Mutating an antibody Fv against an actinomycete response regulator

Target sequence: MHVLGELRVDTAARRVLLAGTEVVLTAKEFAVLEQLVVRAGEVVSKAEILEHVWDFAYEGDLDIVEVYVSALRRKLGAGLIGTVRGAGYRLERPEAAR

Starting Fv: VH: QVQLVQSGAEVKKPGSSVKVSCKASGGNFSFSLFGWVRQAPGQGLEWMGVIFPGLSLTDYPQRFQGRVTITADESTATAYMELRSLRSDDTAVYYCARYELFSPSGISGFYWGQGTLVTVSS VL: DIQMTQSPSSLSASVGDRVTITCRASDMIYNKLNWYQHKPGEAPKLLIYSASKLDTGVPSRFSGSGSGTDFTLTINNLQPEDFATYYCQQHSFSSSSFGGGTKVEIK

A model of the two together, with the target as the first chain:
Amino acid sequence: MHVLGELRVDTAARRVLLAGTEVVLTAKEFAVLEQLVVRAGEVVSKAEILEHVWDFAYEGDLDIVEVYVSALRRKLGAGLIGTVRGAGYRLERPEAAR
Amino acid sequence: QVQLVQSGAEVKKPGSSVKVSCKASGGNFSFSLFGWVRQAPGQGLEWMGVIFPGLSLTDYPQRFQGRVTITADESTATAYMELRSLRSDDTAVYYCARYELFSPSGISGFYWGQGTLVTVSS
Amino acid sequence: DIQMTQSPSSLSASVGDRVTITCRASDMIYNKLNWYQHKPGEAPKLLIYSASKLDTGVPSRFSGSGSGTDFTLTINNLQPEDFATYYCQQHSFSSSSFGGGTKVEIK
């Protein structure tokens, strides 16, 4: 179970709740979110996400990761996943001063 | 063989809408990006937006937000671009462009339709 | 939104010349840059993808270089059929944009 502000991600049950309401994700959307949640606060590269979420036998452009991150931002909130230019993505922790 | 075939030329009145189609053959429709690009007379190439049909996920530049809608129909392997509230300066050739996100090594994965002339005049 | 600044806007050259066209991105795009040749009445023709890879059937006198934000298209031994307008494009799902174009005219 991972909790980040109003976000709850249950990796065992493969469920996501935002402010107490379940958000339905595709298998790949959940897999991408999982990569970020287990390393919350850390930068995860697009290549790492691609390798863990899509089979190694598939030759894929890193743009597929960008598509799925865009989908996650629309479902979970634009501020949830931050882009770190040149490095990858980071699950943003809610700021206390906000 | 990947091929993109667009609908034919159209003449439209100001204030109306146009919907251009782009039928794809070959490749994997659901794992491709379909973008739309236009060129007005004497102007450069202008990006209008994109769809990822696998998630029905779209993205538009701010200048086209609210005026353009890009859709896709997986059953017919066809992408569409609708531009509303047409003005005379929307007269242009409209292209669909495809990018395959999973391509064999050494293949670019970029393909273009033949273009569709849309003329907006009274 | 990433702006692509392409220069020059036009140039004149003779057959056999070497010409250089540049594009600068307003933000990091790594190698996600394509070069196109565009002639009136035709769809854009891809020349270079991933900044430096030659598309199938494109003559080896075309080459692309650069990464990050600064990119160059070079045409060696300019031929009469190379008279065209050239565009760079940065391409990603969240953003795509074209440079303003470079019209290459033969002296």

The target comes from an actinomycete response regulator, a protein with a CheY-like receiver domain and a winged-helix DNA-binding domain. Binder residues are marked VH or VL, and unmarked residues are the target's. Numbering is sequential along each chain. All structures and binding effects here are model predictions, and experiments might show otherwise.

The site spans a helical surface and neighboring loops. In CDR-H2, VH F52, VH L55 and VH L57 cover a largely nonpolar patch around I64, V67, Y68 and A71, while VH D59 pairs with R74. CDR-H3 lies along the acidic stretch from Y58 to D63. VL reaches D61, D63, E66, V67 and S70, along with the loop bearing R85 and G86.

1. Judged against the starting design, VH F102→I, VH S103→G and VL S94→E confer improved predicted binding. The phenylalanine lay against Y58, E59, G60 and I64, whereas isoleucine keeps only Y58. Glycine turns a glancing contact with E59 into a hydrogen bond between backbones. The VL glutamate trades serine's hydrogen bond to E66 for one to S70 and adds a salt bridge to R73. These polar gains may outweigh the lost packing, and all three mutations are carried forward.

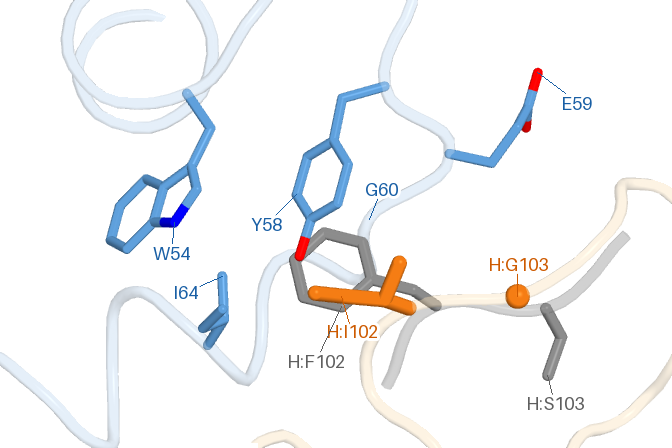
VH F102→I and VH S103→G near Y58, E59 and I64, with old side chains gray, new ones orange and target residues blue. Only one of the repeated predictions is pictured each time, with dashes for its possible hydrogen bonds; the description keeps to bonds found in a majority of the models.

2. VL Y30→F is expected to leave affinity essentially intact. Removing the hydroxyl ends hydrogen bonding to the backbone of R85 and G86, but the ring still rests on both, suggesting that it supplies most of the benefit. The tyrosine stays.

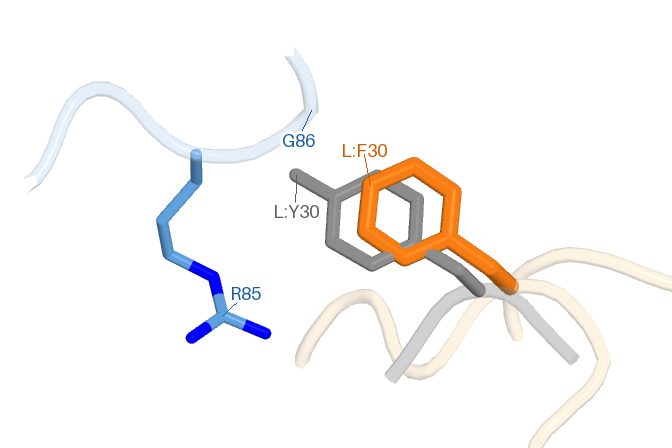
VL Y30→F beside R85 and G86.

3. After VH L55→W, the binder is predicted to hold the target far more loosely than the best design so far does. Leucine sat against Y68, and the tryptophan candidate cannot be placed reliably. The position may suit a compact nonpolar side chain, and leucine stays.

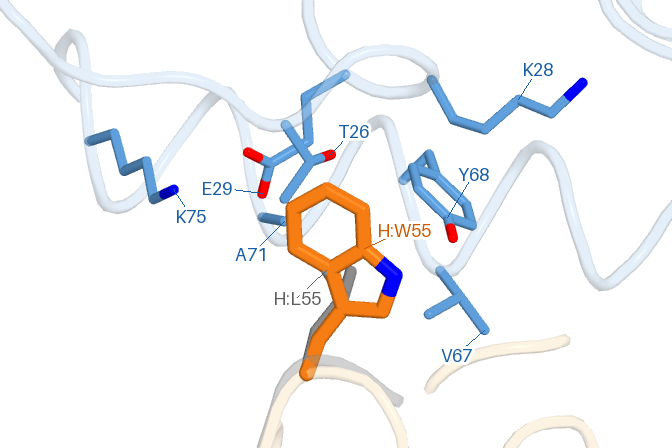
VH L55→W laid onto the earlier design's pose, near E29, V67, Y68 and A71.

4. Compared with the best design so far, VH F31→I and VH L33→M confer greatly diminished predicted binding. In CDR-H1, the phenylalanine leaned on I64 and the leucine grazed V67. With no dependable structure for this candidate, contacts cannot explain the loss. Both mutations are dropped.

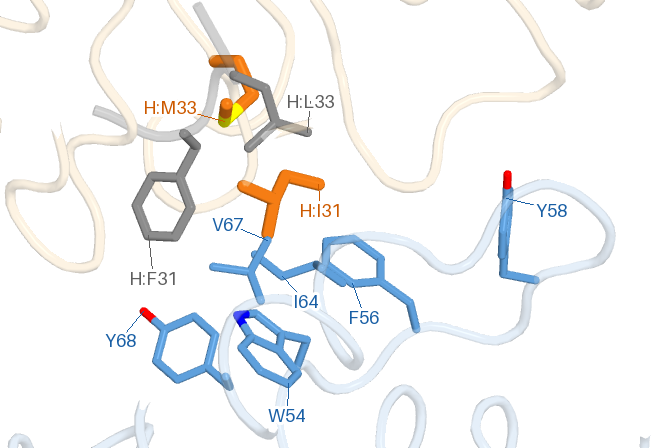
VH F31→I and VH L33→M near W54, I64 and V67.

5. VH L33→I, VH T58→I and VL F93→Y are expected to lower affinity sharply. Previously, VH L33 brushed V67, the backbone of VH T58 hydrogen-bonded to R74, and VL F93 covered V67 and S70. The new binding geometry is uncertain, leaving the cause unresolved, and the candidate is discarded.

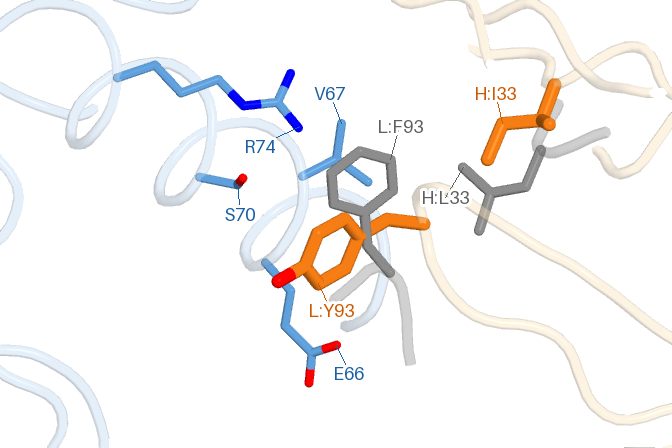
VL F93→Y and VH L33→I with E66, V67, S70 and R74.

6. After VH L57→Y, VH D59→T and VH G103→P, the modelled binder holds on more loosely than the best design so far. Leucine spanned V67, S70, A71 and R74, but tyrosine engages only R74. Threonine forfeits the salt bridge to that arginine, and proline loses glycine's backbone bond to E59. The binder also shifts, breaking the hydrogen bonds from CDR-H3 to D61. None of the mutations is kept.

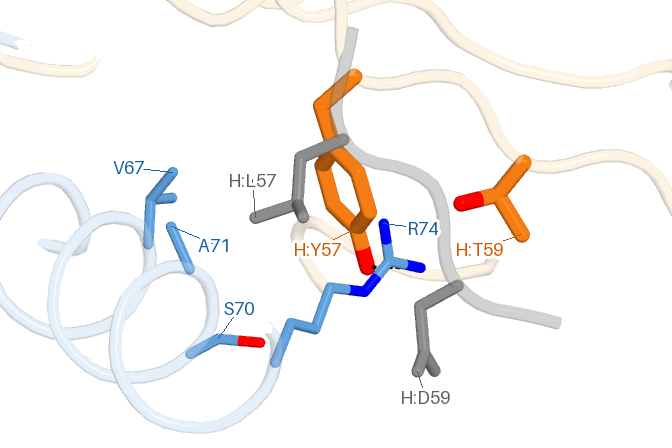
VH L57→Y and VH D59→T with V67, S70, A71 and R74.

7. Relative to the best design so far, VH G103→H and VL D27→Y confer diminished predicted binding. Histidine only skims the loop where glycine bonded to the E59 backbone. Tyrosine lies against R85 but lacks the charge for aspartate's salt bridge. Either loss could account for the decline, and neither mutation is kept.

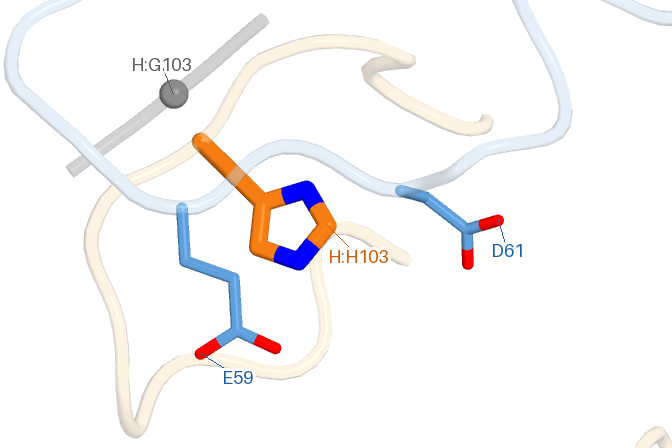
VH G103→H near E59 and D61.

8. VH S105→H, VL D27→V and VL F93→H are expected to lower affinity. The first gives up a faint contact with E59, and the second removes the R85 salt bridge. The third moves ring contacts from V67 and S70 to E66 and V67. VH L57 also lifts off V67, S70 and A71, so poorer coverage of the helix may contribute. The candidate is set aside.

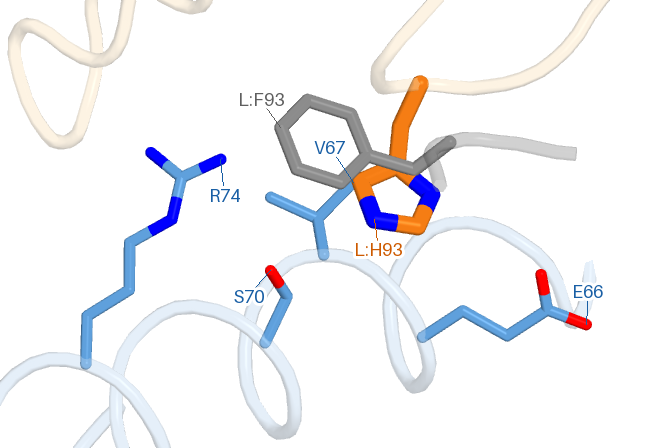
VL F93→H beside E66, V67 and S70.

9. After VH Y99→K, the binder is predicted to hold the target more tightly than the best design so far does. Tyrosine hydrogen-bonded to D61 and rested against D61 and D63, whereas lysine forms salt bridges with both. Because this mutation is made alone, the gain belongs to it, probably through placing a positive charge beside neighboring carboxylates. It is carried forward.

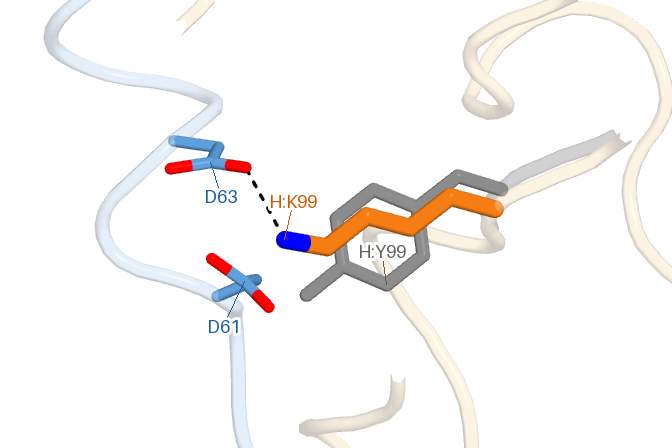
VH Y99→K with D61 and D63.

10. Judged against the best design so far, VH L55→Y, VH G106→D and VL M28→F confer much weaker computed binding. Tyrosine extends leucine's Y68 contact to E29 and V67. Aspartate loses glycine's light touch on E59 and D61, whose like charges may repel it. Phenylalanine meets G86, replacing a backbone hydrogen bond to R85. Although VL gains hydrogen bonds to E66, both VH T58 and VH D59 lose their bonds to R74. The mutations are dropped.

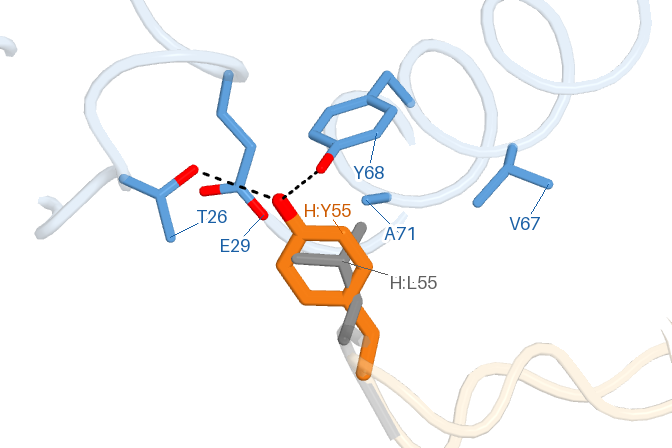
VH L55→Y near E29, V67 and Y68.

11. VL Y30→F, now in the presence of VH K99, is expected to leave affinity about the same. Again the ring stays on R85 and G86 while hydrogen bonding to their backbone disappears. Those bonds may do little more than replace bonds to water. Tyrosine is retained.

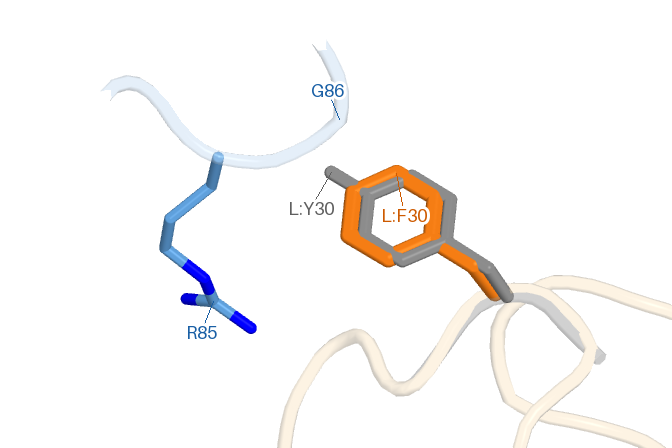
VL Y30→F with R85 and G86.

12. After VH G54→E and VL H91→F, the modelled binder grips more tightly than the best design so far. Glutamate just reaches Y68, where glycine had no stable contact, and phenylalanine grazes D63 as histidine did. Elsewhere, VH K99 settles against D63 and VL Y30 loses its hydrogen bond to R85. These small changes do not clearly explain the gain. Both mutations are carried forward.

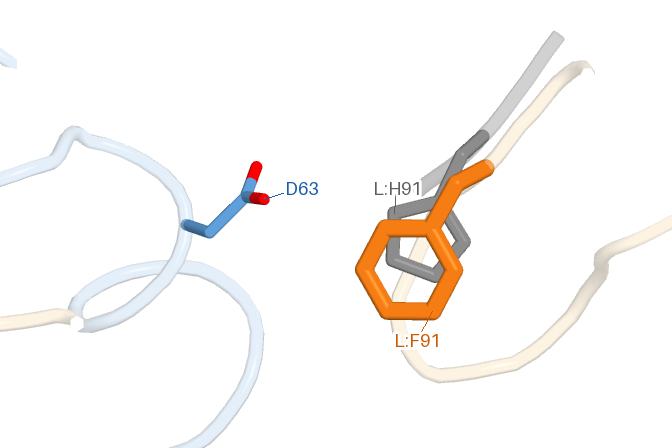
VL H91→F near D63.

13. Against the best design so far, VH F52→L and VH L55→Q confer greatly diminished predicted binding. Both original side chains pressed on Y68, but the new leucine keeps only V67 and the polar glutamine turns to T26. VH E54 and VH L57 pick up Y68, apparently without compensating, while CDR-H3 loses some packing against D63 and I64. The pair is discarded.

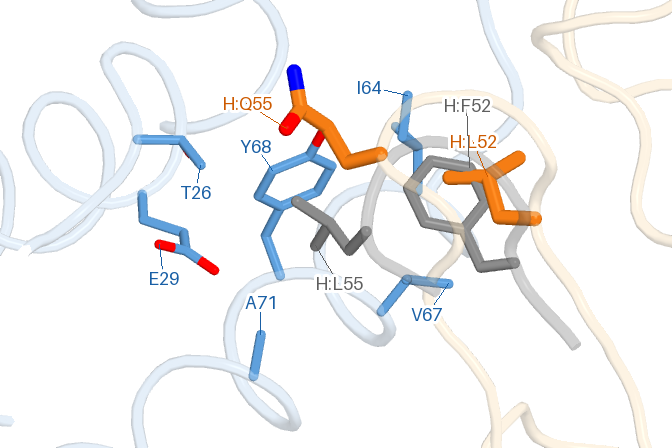
VH L55→Q and VH F52→L with T26, V67 and Y68.

14. VH L57→K, VL Y30→F and VL K32→L are expected to lower affinity greatly. Where leucine lay against A71 and R74, the VH lysine hydrogen-bonds to S70 but brings a positive charge close to R74, which loses its bonds to VH T58 and VH D59. Removing the VL lysine abolishes salt bridges to D63 and E66. The phenylalanine keeps its ring contacts and was neutral alone, so the charge changes are the likelier causes. Nothing is kept.

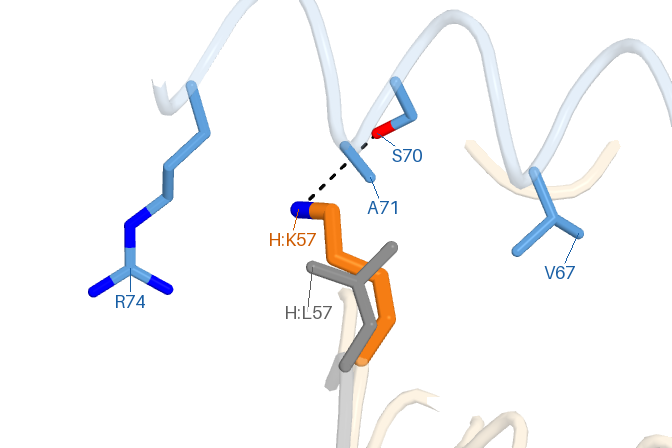
VH L57→K beside V67, S70, A71 and R74.

15. After VH L55→F, VH G103→P and VL S92→N, the predicted hold is far looser than that of the best design so far. Phenylalanine adds E29 and A71 to leucine's contact with Y68. Glycine by now only brushes Y58 and E59, and proline brushes Y58 alone. Asparagine, like serine, scarcely meets E66. VH L101 loses its backbone bond to D61, suggesting that a disturbed CDR-H3 outweighs the added packing. The candidate is dropped.

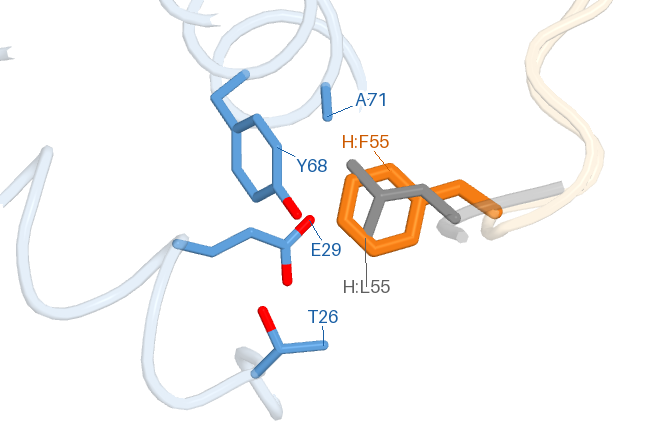
VH L55→F near E29, Y68 and A71.

16. Compared with the best design so far, VH L55→Y, VH T58→N and VL F93→Y confer much poorer predicted binding. The leucine contacted Y68, the threonine backbone bonded to R74, and the phenylalanine covered V67 and S70. No trustworthy arrangement emerges to show what replaces these contacts, and the mutations are not adopted.

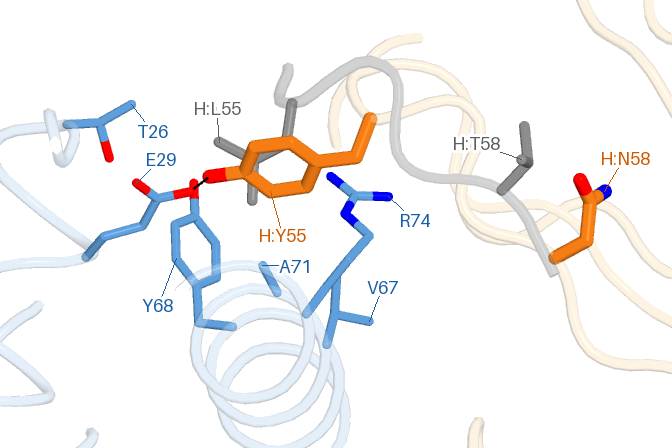
VH L55→Y and VH T58→N with Y68, A71 and R74.

The best design overall is candidate 12: VH: QVQLVQSGAEVKKPGSSVKVSCKASGGNFSFSLFGWVRQAPGQGLEWMGVIFPELSLTDYPQRFQGRVTITADESTATAYMELRSLRSDDTAVYYCARKELIGPSGISGFYWGQGTLVTVSS VL: DIQMTQSPSSLSASVGDRVTITCRASDMIYNKLNWYQHKPGEAPKLLIYSASKLDTGVPSRFSGSGSGTDFTLTINNLQPEDFATYYCQQFSFESSSFGGGTKVEIK

It carries VH G54→E, VH Y99→K, VH F102→I, VH S103→G, VL H91→F and VL S94→E. Its predicted binding is far better than that of the starting design, and its interface is modelled with confidence.

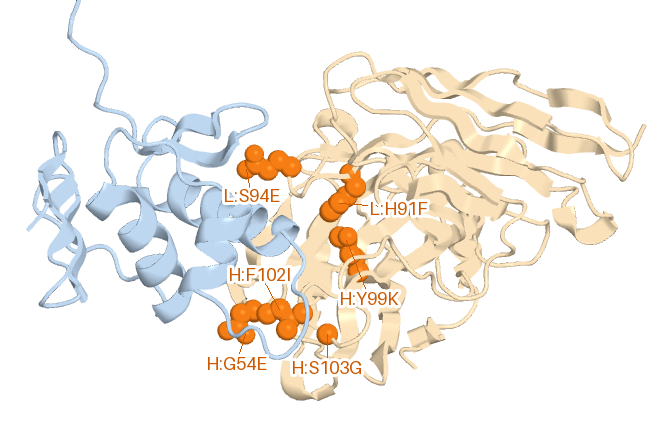
The final complex, with the target pale blue, the binder pale orange and side chains that differ from the start as orange spheres.

For this target, the predictions favor a nonpolar center bordered by complementary charges. Aromatic VH F31, VH F52 and VL F93 join aliphatic VH L55 and VH L57 to cover the helix from I64 to R74. In CDR-H3, VH L101 bonds to the D61 backbone and rests on I64, while nonpolar VH I102 and VH P104 meet Y58.

Around this center, the favored design offers VH K99 and VL K32 to the acidic cluster of D61, D63 and E66, and pairs VH D59 with R74 and VL D27 with R85. Of these, only VH K99 is tested in isolation. VL E94 hydrogen-bonds to S70, and either tyrosine or phenylalanine serves at VL position 30.

The predictions disfavor tryptophan at VH position 55, and other aromatics or glutamine there also appear only in much poorer candidates. On the less direct evidence of combined mutations, they also favor avoiding positive charge beside R74, removal of the salt bridges, more polar rings at VL position 93, and proline or histidine in place of VH G103.